Interviewer: The target is the ubiquinone/menaquinone biosynthesis C-methylase UbiE from Nitrosomonas.

Target sequence: MRVKPSTITNLAKIATSSIYQRKEDETANSQIYDQIAAGYDNDYGRIFKRVKYEIEIQFSQLPLSSPSIVDVGTGTGENILLAKNFFGSLDEVYGIDISRKMLEIAKEKYPPMQTVQASALSMSNFIHHKVDLVFIHFLLSYVSIDKLLPLVSQLLKPDGYISIASSLLSSWPKGQKLGMSLGLSPSSAKHYIPKSSEELRSKLTDLGFKEADSIEIRKRMIFDSIDDVYRFGFEQGWVYQLFELLGCAGNPEKFAKDWGHIIPYDDEIHIHIGLYKKSRARKETEDLLQL

Starting binder sequence: MDEDLKEFLKKVIEIFEKAIKNNESADELMEKIIGMLKKNKKKKKYRKILREIQRAFWSGGDKDDMKDILEKLRKEKDKLK

Computed backbone of the complex, before any changes:
């Protein structure tokens, strides 16, 4: 069956739109998480270490002794271990992820965890208890915060908390400037990533959450190897869609040939780490927003 | 000033002094200090101090960074007299 020229043009528009919808595609996200699990032991710039310490500092202000927790996109379960170590004991713990490999690792690390292999956007089908604390850690590059927050609000007890850690669209200013100079539009790939701490804060406040604490990490990232840029950016998923736009996805030799001249590469990642409290005074507003 | 804060700073200074003497990593030092936070939780001033320490270690935390932070901590402790 031959495809008409106008159908080819429409398919190109759909394919461009499908690239951004693929970040919502749970199957594609599962494959990326499985790749990240294999590369876990390389914490470039000590980003995860930095985030861990800030989260522990934020936990110190929580009036909780044995919190119940939903970890949305739990990954390998490191943040549940972090919580267990900080609080000493936890109540019910749910770990949600689309990656079976991630959940197997998480269950080994914290056997009492109730693991749920599902989309974050369908978690209310599996979790019927309200909890003290919800984690949204490094999920927002894959799932729209606008779709996720109402579901999270329903899962929280009155006066419950959200712990958020997210990269920001303001990250990689030199890389973004280079991409724009080549006619690339990285903004079309950033539908889910929060633009800034201010935007993320505003969305949480609009849904009745108060900021208890936040910090923005701005970490200088220096890469002396083009292979490390490829591993961090594509294989570990920090900016994998940029590599698709560059035509270098799955092709480290092409990336090294085309971009090896940028080494040493000196840029910056921006990460929001925040603790947000659900307000009892906002319960009526929450009910209205769920219409 | 808060006697609990003065005692906290004294213990943090001791941890820094040992870490420098023993050539400990920034991570080993931070784990000890976070452990103290668990014992002294809910103190806003302790969280502020820990954030300053962590920010100073953003570049990887070598002996020179530890010495600089130690000197600042000593100055802050002396202000509490």
């Amino acid at each position: 069956m031959r495809v008409k020229p106008s159908t080819i043009t429409n398919l190109a528009k759909i394919a461009t739109s499908s690239i951004y919808q693929r970040k919502e595609d749970e199957t594609a996200n599962s494959q990326i998480y499985d790749q990240i699990a294999a590369g876990y032991d390389n914490d470039y710039g000590r980003i995860f270490k930095r985030v861990k310490y800030e989260i522990e500092i934020q936990f110190s202000q929580l009036p909780l002794s044995s919190p119940s927790i939903v970890d949305v996109g739990t990954g390998t379960g490191e943040n549940i271990l972090l919580a267990k170590n900080f609080f000493g004991s936890l109540d019910e713990v749910y770990g949600i992820d689309i990656s079976r490999k991630m959940l197997e690792i998480a269950k080994e690390k914290y056997p009492p965890m109730q693991t749920v292999q599902a989309s974050a956007l369908s978690m209310s089908n599996f979790i019927h208890h309200k909890v003290d604390l919800v984690f949204i850690h490094f999920l927002l590059s894959y799932v729209s915060i606008d779709k996720l927050l109402p579901l999270v609000s329903q899962l929280l007890k009155p006066d419950g908390y959200i712990s958020i850690a997210s990269s920001l669209l303001s990250s990689w200013p030199k890389g973004q400037k280079l991409g724009m100079s080549l006619g690339l539009s990285p903004s079309s790939a950033k539908h889910y990533i929060p633009k800034s701490s201010e935007e993320l804060r505003s969305k949480l406040t609009d849904l009745g959450f108060k900021e208890a604490d936040s910090i923005e990490i701005r970490k200088r990232m220096i890469f002396d190897s083009i292979d490390d840029v490829y591993r961090f950016g594509f294989e570990q998923g920090w900016v994998y869609q940029l590599f698709e736009l560059l035509g270098c996805a799955g092709n480290p030799e092409k990336f090294a040939k085309d971009w090896g001249h940028i080494i040493p590469y000196d840029d910056e990642i921006h990460i929001h780490i925040g603790l947000y409290k659900k307000s009892r005074a906002r319960k009526e507003t929450e009910d209205l927003l769920q219409l | 000033m808060d006697e609990d804060l003065k005692e906290f700073l004294k213990k943090v200074i001791e941890i820094f002094e040992k870490a420098i003497k023993n050539n400990e990593s920034a991570d080993e030092l931070m784990e000890k200090i976070i452990g103290m936070l668990k014992k002294n939780k809910k103190k806003k001033k302790y969280r502020k101090i820990l954030r300053e320490i962590q920010r100073a270690f953003w570049s990887g935390g070598d002996k020179d960074d530890m010495k600089d932070i130690l000197e600042k901590l000593r100055k802050e402790k002396d202000k509490l007299k």

Designer: Every structure and every effect on binding here is a computer prediction, not a measurement.

Interviewer: The first round pairs I34→T, in the binder's helix 2, with L50→R, in helix 3. I34 rests against target E56, and L50 against target I57. Could these changes cost the binder some of its grip?

Designer: Yes, the predicted grip loosens sharply, and no reliable bound arrangement emerges. Making two hydrophobic contact residues polar or charged may spoil their packing, but I can't separate the effects. The starting design remains the baseline.

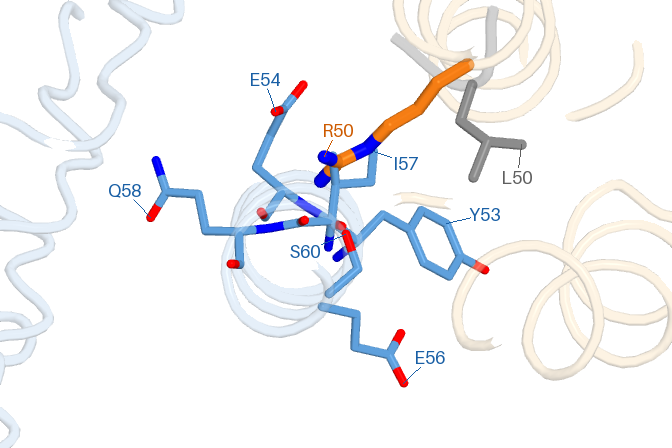
Binder L50→R overlaid on the earlier pose, with the old side chain gray, the new one orange, and target Y53, E54, E56, I57, Q58 and S60 blue. Here and below, any dashes link polar atoms that lie close in one sampled model; the text follows the consensus of the predictions, so the two can differ.

Interviewer: Binder K38 touches target F86 and hydrogen-bonds to the backbone of target N85. Binder R51 lies against target I57 and forms salt bridges with target E54 and D213. Does K38→N with R51→P gain affinity?

Designer: No, predicted affinity falls steeply, and the binder can't be placed with confidence. Proline cannot make those salt bridges and probably distorts helix 3, though K38→N may contribute too.

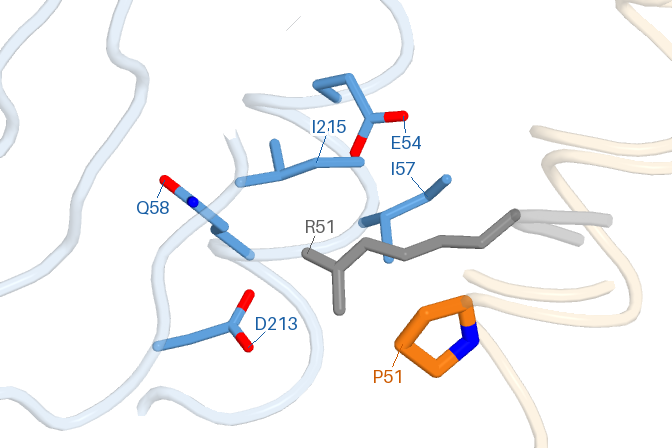
Binder R51→P overlaid on the earlier pose, near target E54, I57 and D213.

Interviewer: Binder Q54 contacts target R50, Y53 and E54, hydrogen-bonding to the backbone of the first and to the last. Does Q54→N improve affinity?

Designer: Yes, predicted affinity improves, and this becomes the baseline. Asparagine keeps the backbone bond to target R50 and the contact with target Y53. Elsewhere, binder D27 and E31 gain salt bridges to target R50 and K49, respectively. The shorter amide may let the surfaces settle together better.

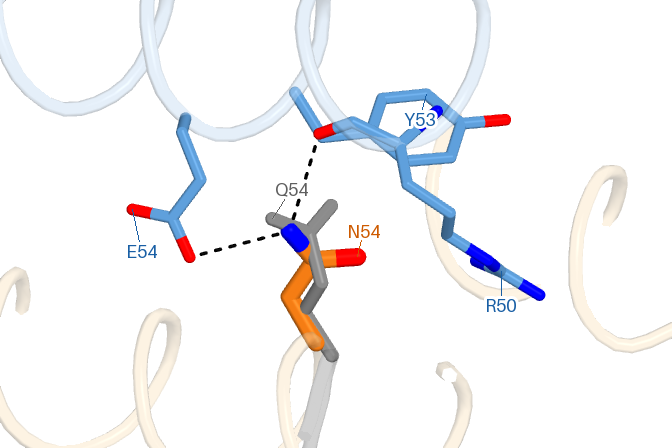
Binder Q54→N beside target R50, Y53 and E54.

Interviewer: Binder M30 leans on target Y53, while binder R51 bridges to target E54 and D213 and touches target I57 and I215. Is binding enhanced by M30→Y with R51→Y?

Designer: No, predicted binding is greatly diminished, with no dependable placement. Tyrosine cannot replace arginine's charge, and either ring might crowd the interface, so the blame could lie with one or both.

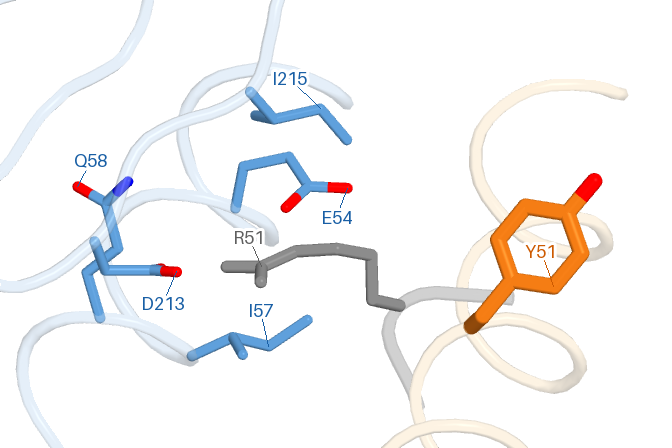
Binder R51→Y overlaid on the earlier pose, near target E54, I57, D213 and I215.

Interviewer: Binder R55, in helix 3, only grazes target I215. Should R55→K be considered a downgrade from the baseline?

Designer: No, it is a predicted upgrade, and it is carried forward. The lysine lies against target R50, and binder I34 picks up target F86. Binder D27 trades its salt bridges with target R46 and R50 for one with target K49. Since the charge is unchanged, the slimmer tip probably just fits better.

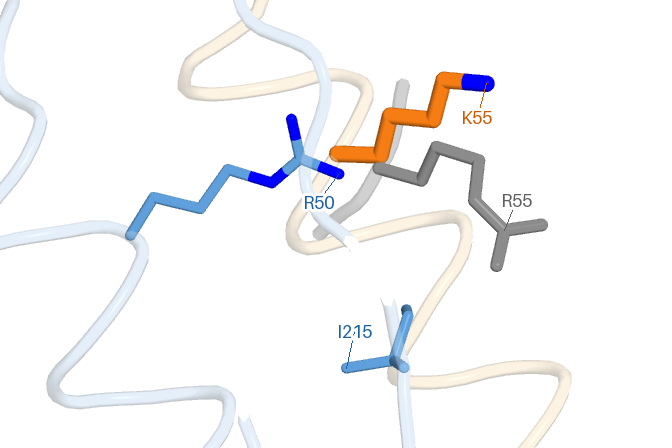
Binder R55→K with target R50 and I215.

Interviewer: Binder N54 now touches target R50, hydrogen-bonding to its backbone and to target E54. Describe what N54→Q does to predicted affinity.

Designer: It falls a long way, so asparagine stays. Glutamine still bonds to target E54 and touches target Y53, but loses the bond to target R50's backbone. The starting glutamine does make that bond, so I infer that the extra length suits this arrangement poorly, rather than ruling the bond out altogether.

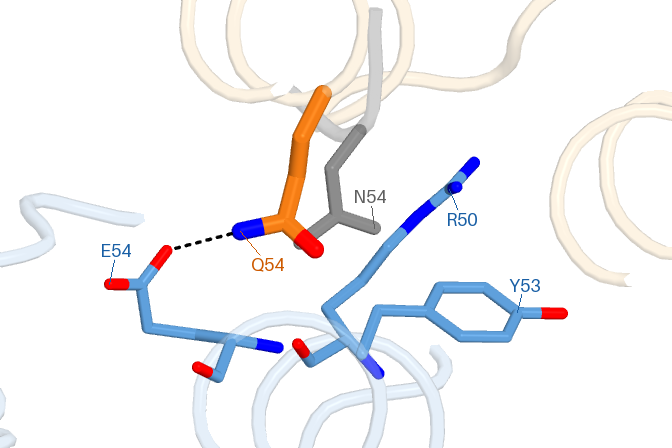
Binder N54→Q beside target R50, Y53 and E54.

Interviewer: Binder E31, in helix 2, forms a salt bridge with target K52 but sits near the like-charged target E56. Could E31→I cost some grip?

Designer: No, the predicted grip stays about as before, and the baseline keeps E31. Isoleucine finds no consistent partner on the target. Losing an attraction and a repulsion together may roughly cancel out.

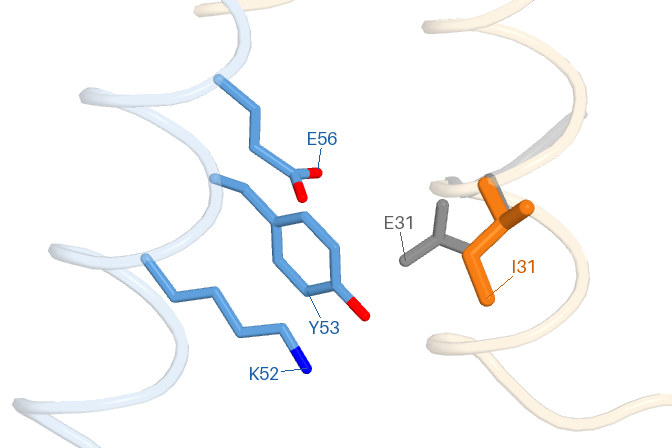
Binder E31→I with target K52, Y53 and E56.

Interviewer: Binder K38, also in helix 2, now rests on target F86 and bonds to its backbone. Is K38→Y a gain-of-affinity change?

Designer: No, it reduces predicted affinity. Tyrosine hydrogen-bonds to target E56 and touches target N85 and F86, but the backbone bond disappears, as does binder I34's contact with target F86. A flexible lysine may reach that backbone more easily than a bulky ring.

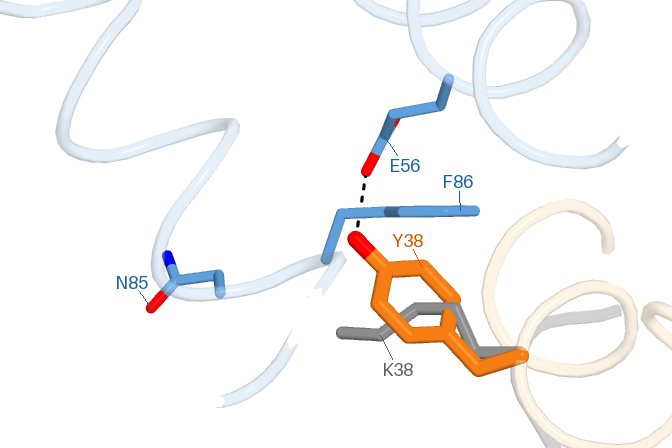
Binder K38→Y near target E56, N85 and F86, with the old binder overlaid on the new pose.

Interviewer: Binder M30, in helix 2, sits against target Y53. Tell me whether M30→A improves affinity.

Designer: No, predicted affinity drops drastically, leaving no trustworthy picture of the complex. This change comes alone, so it points to methionine itself. Its long, nonpolar side chain probably covers the aromatic ring in a way alanine cannot.

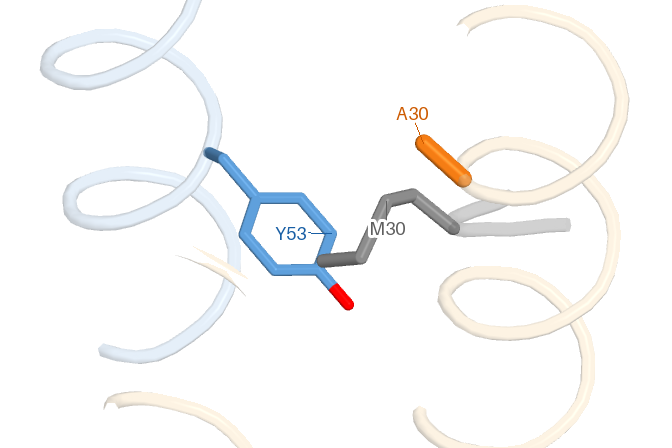
Binder M30→A with target Y53.

Interviewer: Binder L37 contacts target I57 and S60, and binder L50 also meets target I57. Is binding enhanced by L37→I with L50→I?

Designer: No, predicted binding is essentially unaltered, and both leucines stay. The isoleucines touch the same partners, suggesting that this patch accepts a different branching of the same hydrophobic bulk.

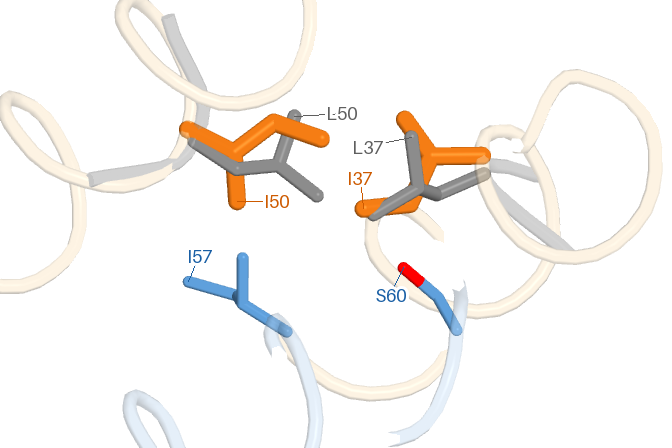
Binder L37→I and L50→I with target I57 and S60.

Interviewer: Binder D27 has a salt bridge with target K49 and a hydrogen bond to target Y53, while binder K55 lies against target R50. Is D27→Y with K55→T a downgrade?

Designer: Yes, a large predicted downgrade. Tyrosine touches target K49 and Y53 but makes neither polar link, and threonine still meets target R50. Losing the acid beside a basic patch is a plausible cause, though this round doesn't isolate it.

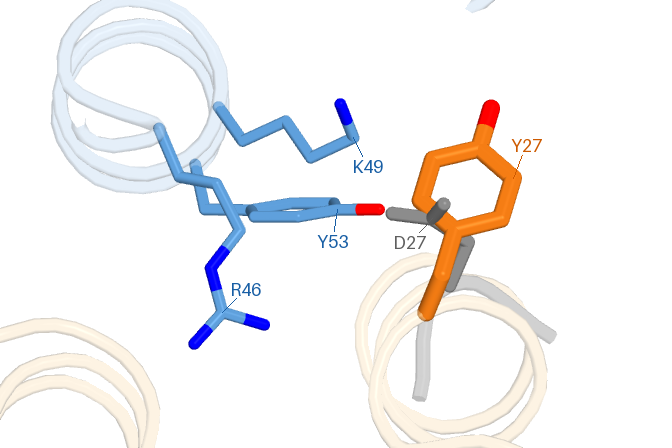
Binder D27→Y near target R46, K49 and Y53.

Interviewer: In the binder's loops, K42 currently has no consistent target contact, and G60 just brushes target G45 and K219. How does predicted affinity respond to K42→S with G60→D?

Designer: It rises, and both changes join the baseline. The serine hydrogen-bonds to target S60 and nestles against target Q61. The aspartate touches target R220 and bonds to its backbone, while binder R47 gains a salt bridge with target D213. The loops may now help anchor the helices, but neither change can take the credit alone.

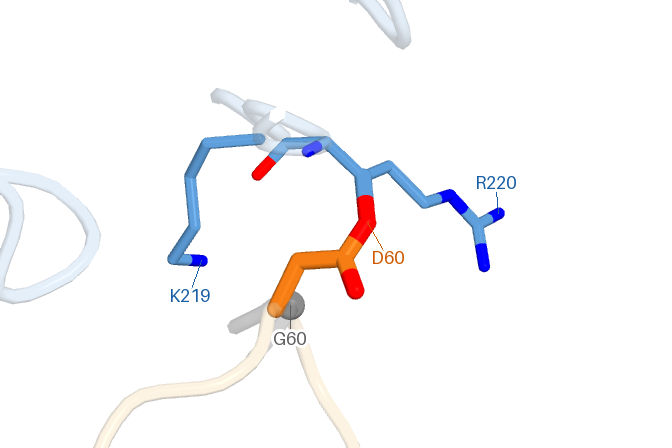
Binder G60→D beside target K219 and R220.

Interviewer: Binder D27 still pairs with target K49 and bonds to target Y53. Could D27→E loosen the grip?

Designer: No, the modelled grip is much the same, so D27 stays. Glutamate keeps the salt bridge without the hydrogen bond, which suggests that the negative charge matters more here.

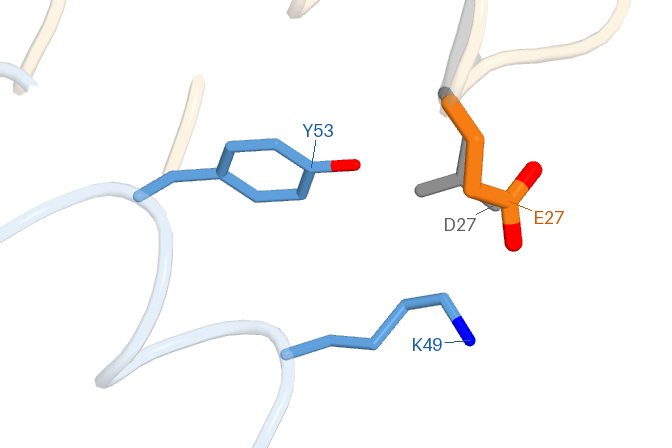
Binder D27→E with target K49 and Y53.

Interviewer: Binder S59, in a loop, makes only glancing contact with target R46 and K219. Does S59→G gain affinity?

Designer: No, predicted affinity is about unchanged, and the baseline stands. Glycine merely skims target R50 and K219, so this side chain probably contributes little.

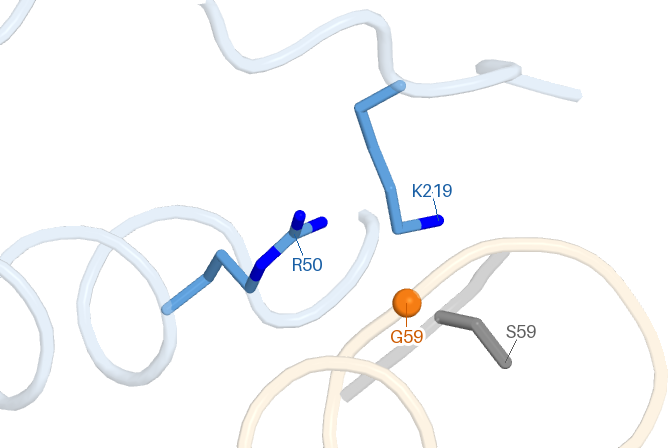
Binder S59→G near target R50 and K219.

Interviewer: Binder L50 rests on target I57. Does L50→A improve affinity?

Designer: No, predicted affinity is roughly steady, and leucine is kept. Even alanine reaches target I57, so bulk seems unnecessary here. The first round's loss could instead reflect arginine's charge and length, or the accompanying I34→T.

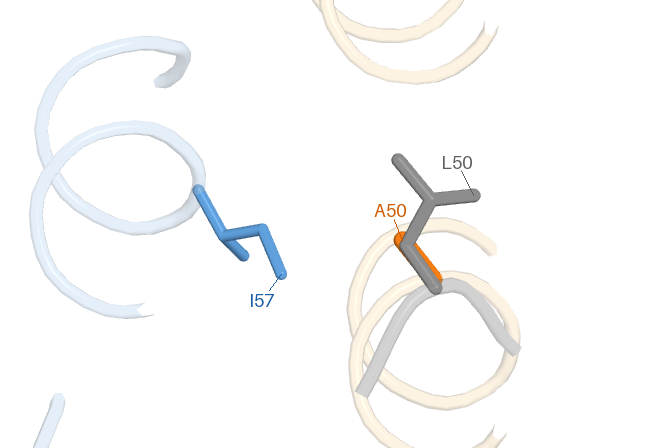
Binder L50→A with target I57.

Interviewer: Binder S42 hydrogen-bonds to target S60 and contacts target Q61. Is binding enhanced by S42→L?

Designer: No, predicted binding is much diminished. Leucine cannot make that side-chain bond and hardly reaches target I57 and S60, and binder L37 loses its hold on both. A small polar residue probably lets this loop sit close.

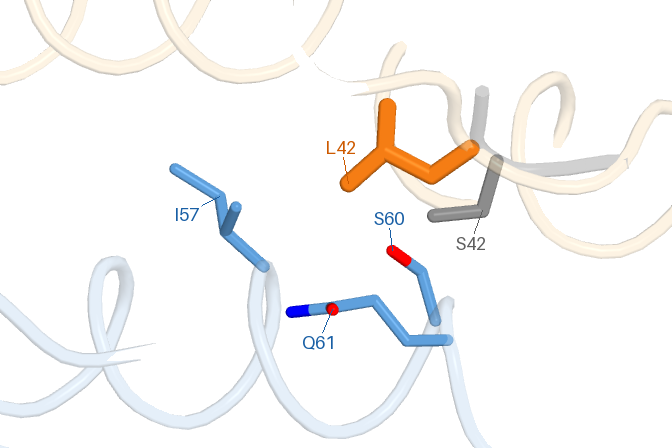
Binder S42→L near target I57, S60 and Q61.

Interviewer: Which design comes out best overall?

Designer: The one carrying K42→S, Q54→N, R55→K and G60→D. It is predicted to bind far better than the start, with a confidently modelled interface.

Final sequence: MDEDLKEFLKKVIEIFEKAIKNNESADELMEKIIGMLKKNKSKKKYRKILREINKAFWSDGDKDDMKDILEKLRKEKDKLK

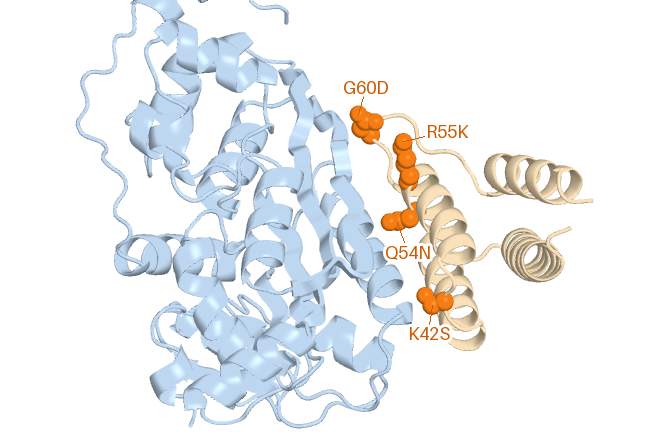
The whole final complex, with the target pale blue, the binder pale orange, and side chains that differ from the start as orange spheres.

Interviewer: What does this target want from a binder?

Designer: The predictions favor a hydrophobic centre, with binder M30, I34 and L37 covering target Y53, I57 and F86, and binder W58 lying against target R46, K49, R50 and Y53. Around it, they favor complementary charges: an acid at binder position 27 facing target K49, and binder R47 and R51 near target D213 and E54. The support for I34 and R51 comes from paired changes, and that for R47 and W58 from contacts alone.

They also favor short hydrogen-bonding side chains, namely binder N54 against target R50 and E54, binder S42 against target S60, and possibly binder D60 against target R220. Lysine is preferred to tyrosine at binder position 38, and to arginine at 55. Binder positions 31 and 59 look tolerant, as does 50 among the nonpolar residues tried.

On the binder, the predictions argue against trimming M30 to alanine, lengthening N54, or putting a bulky hydrophobic residue at 42. Less certainly, they disfavor removing the charges at 27 and 51, making 34 and 50 polar together, or placing proline in helix 3.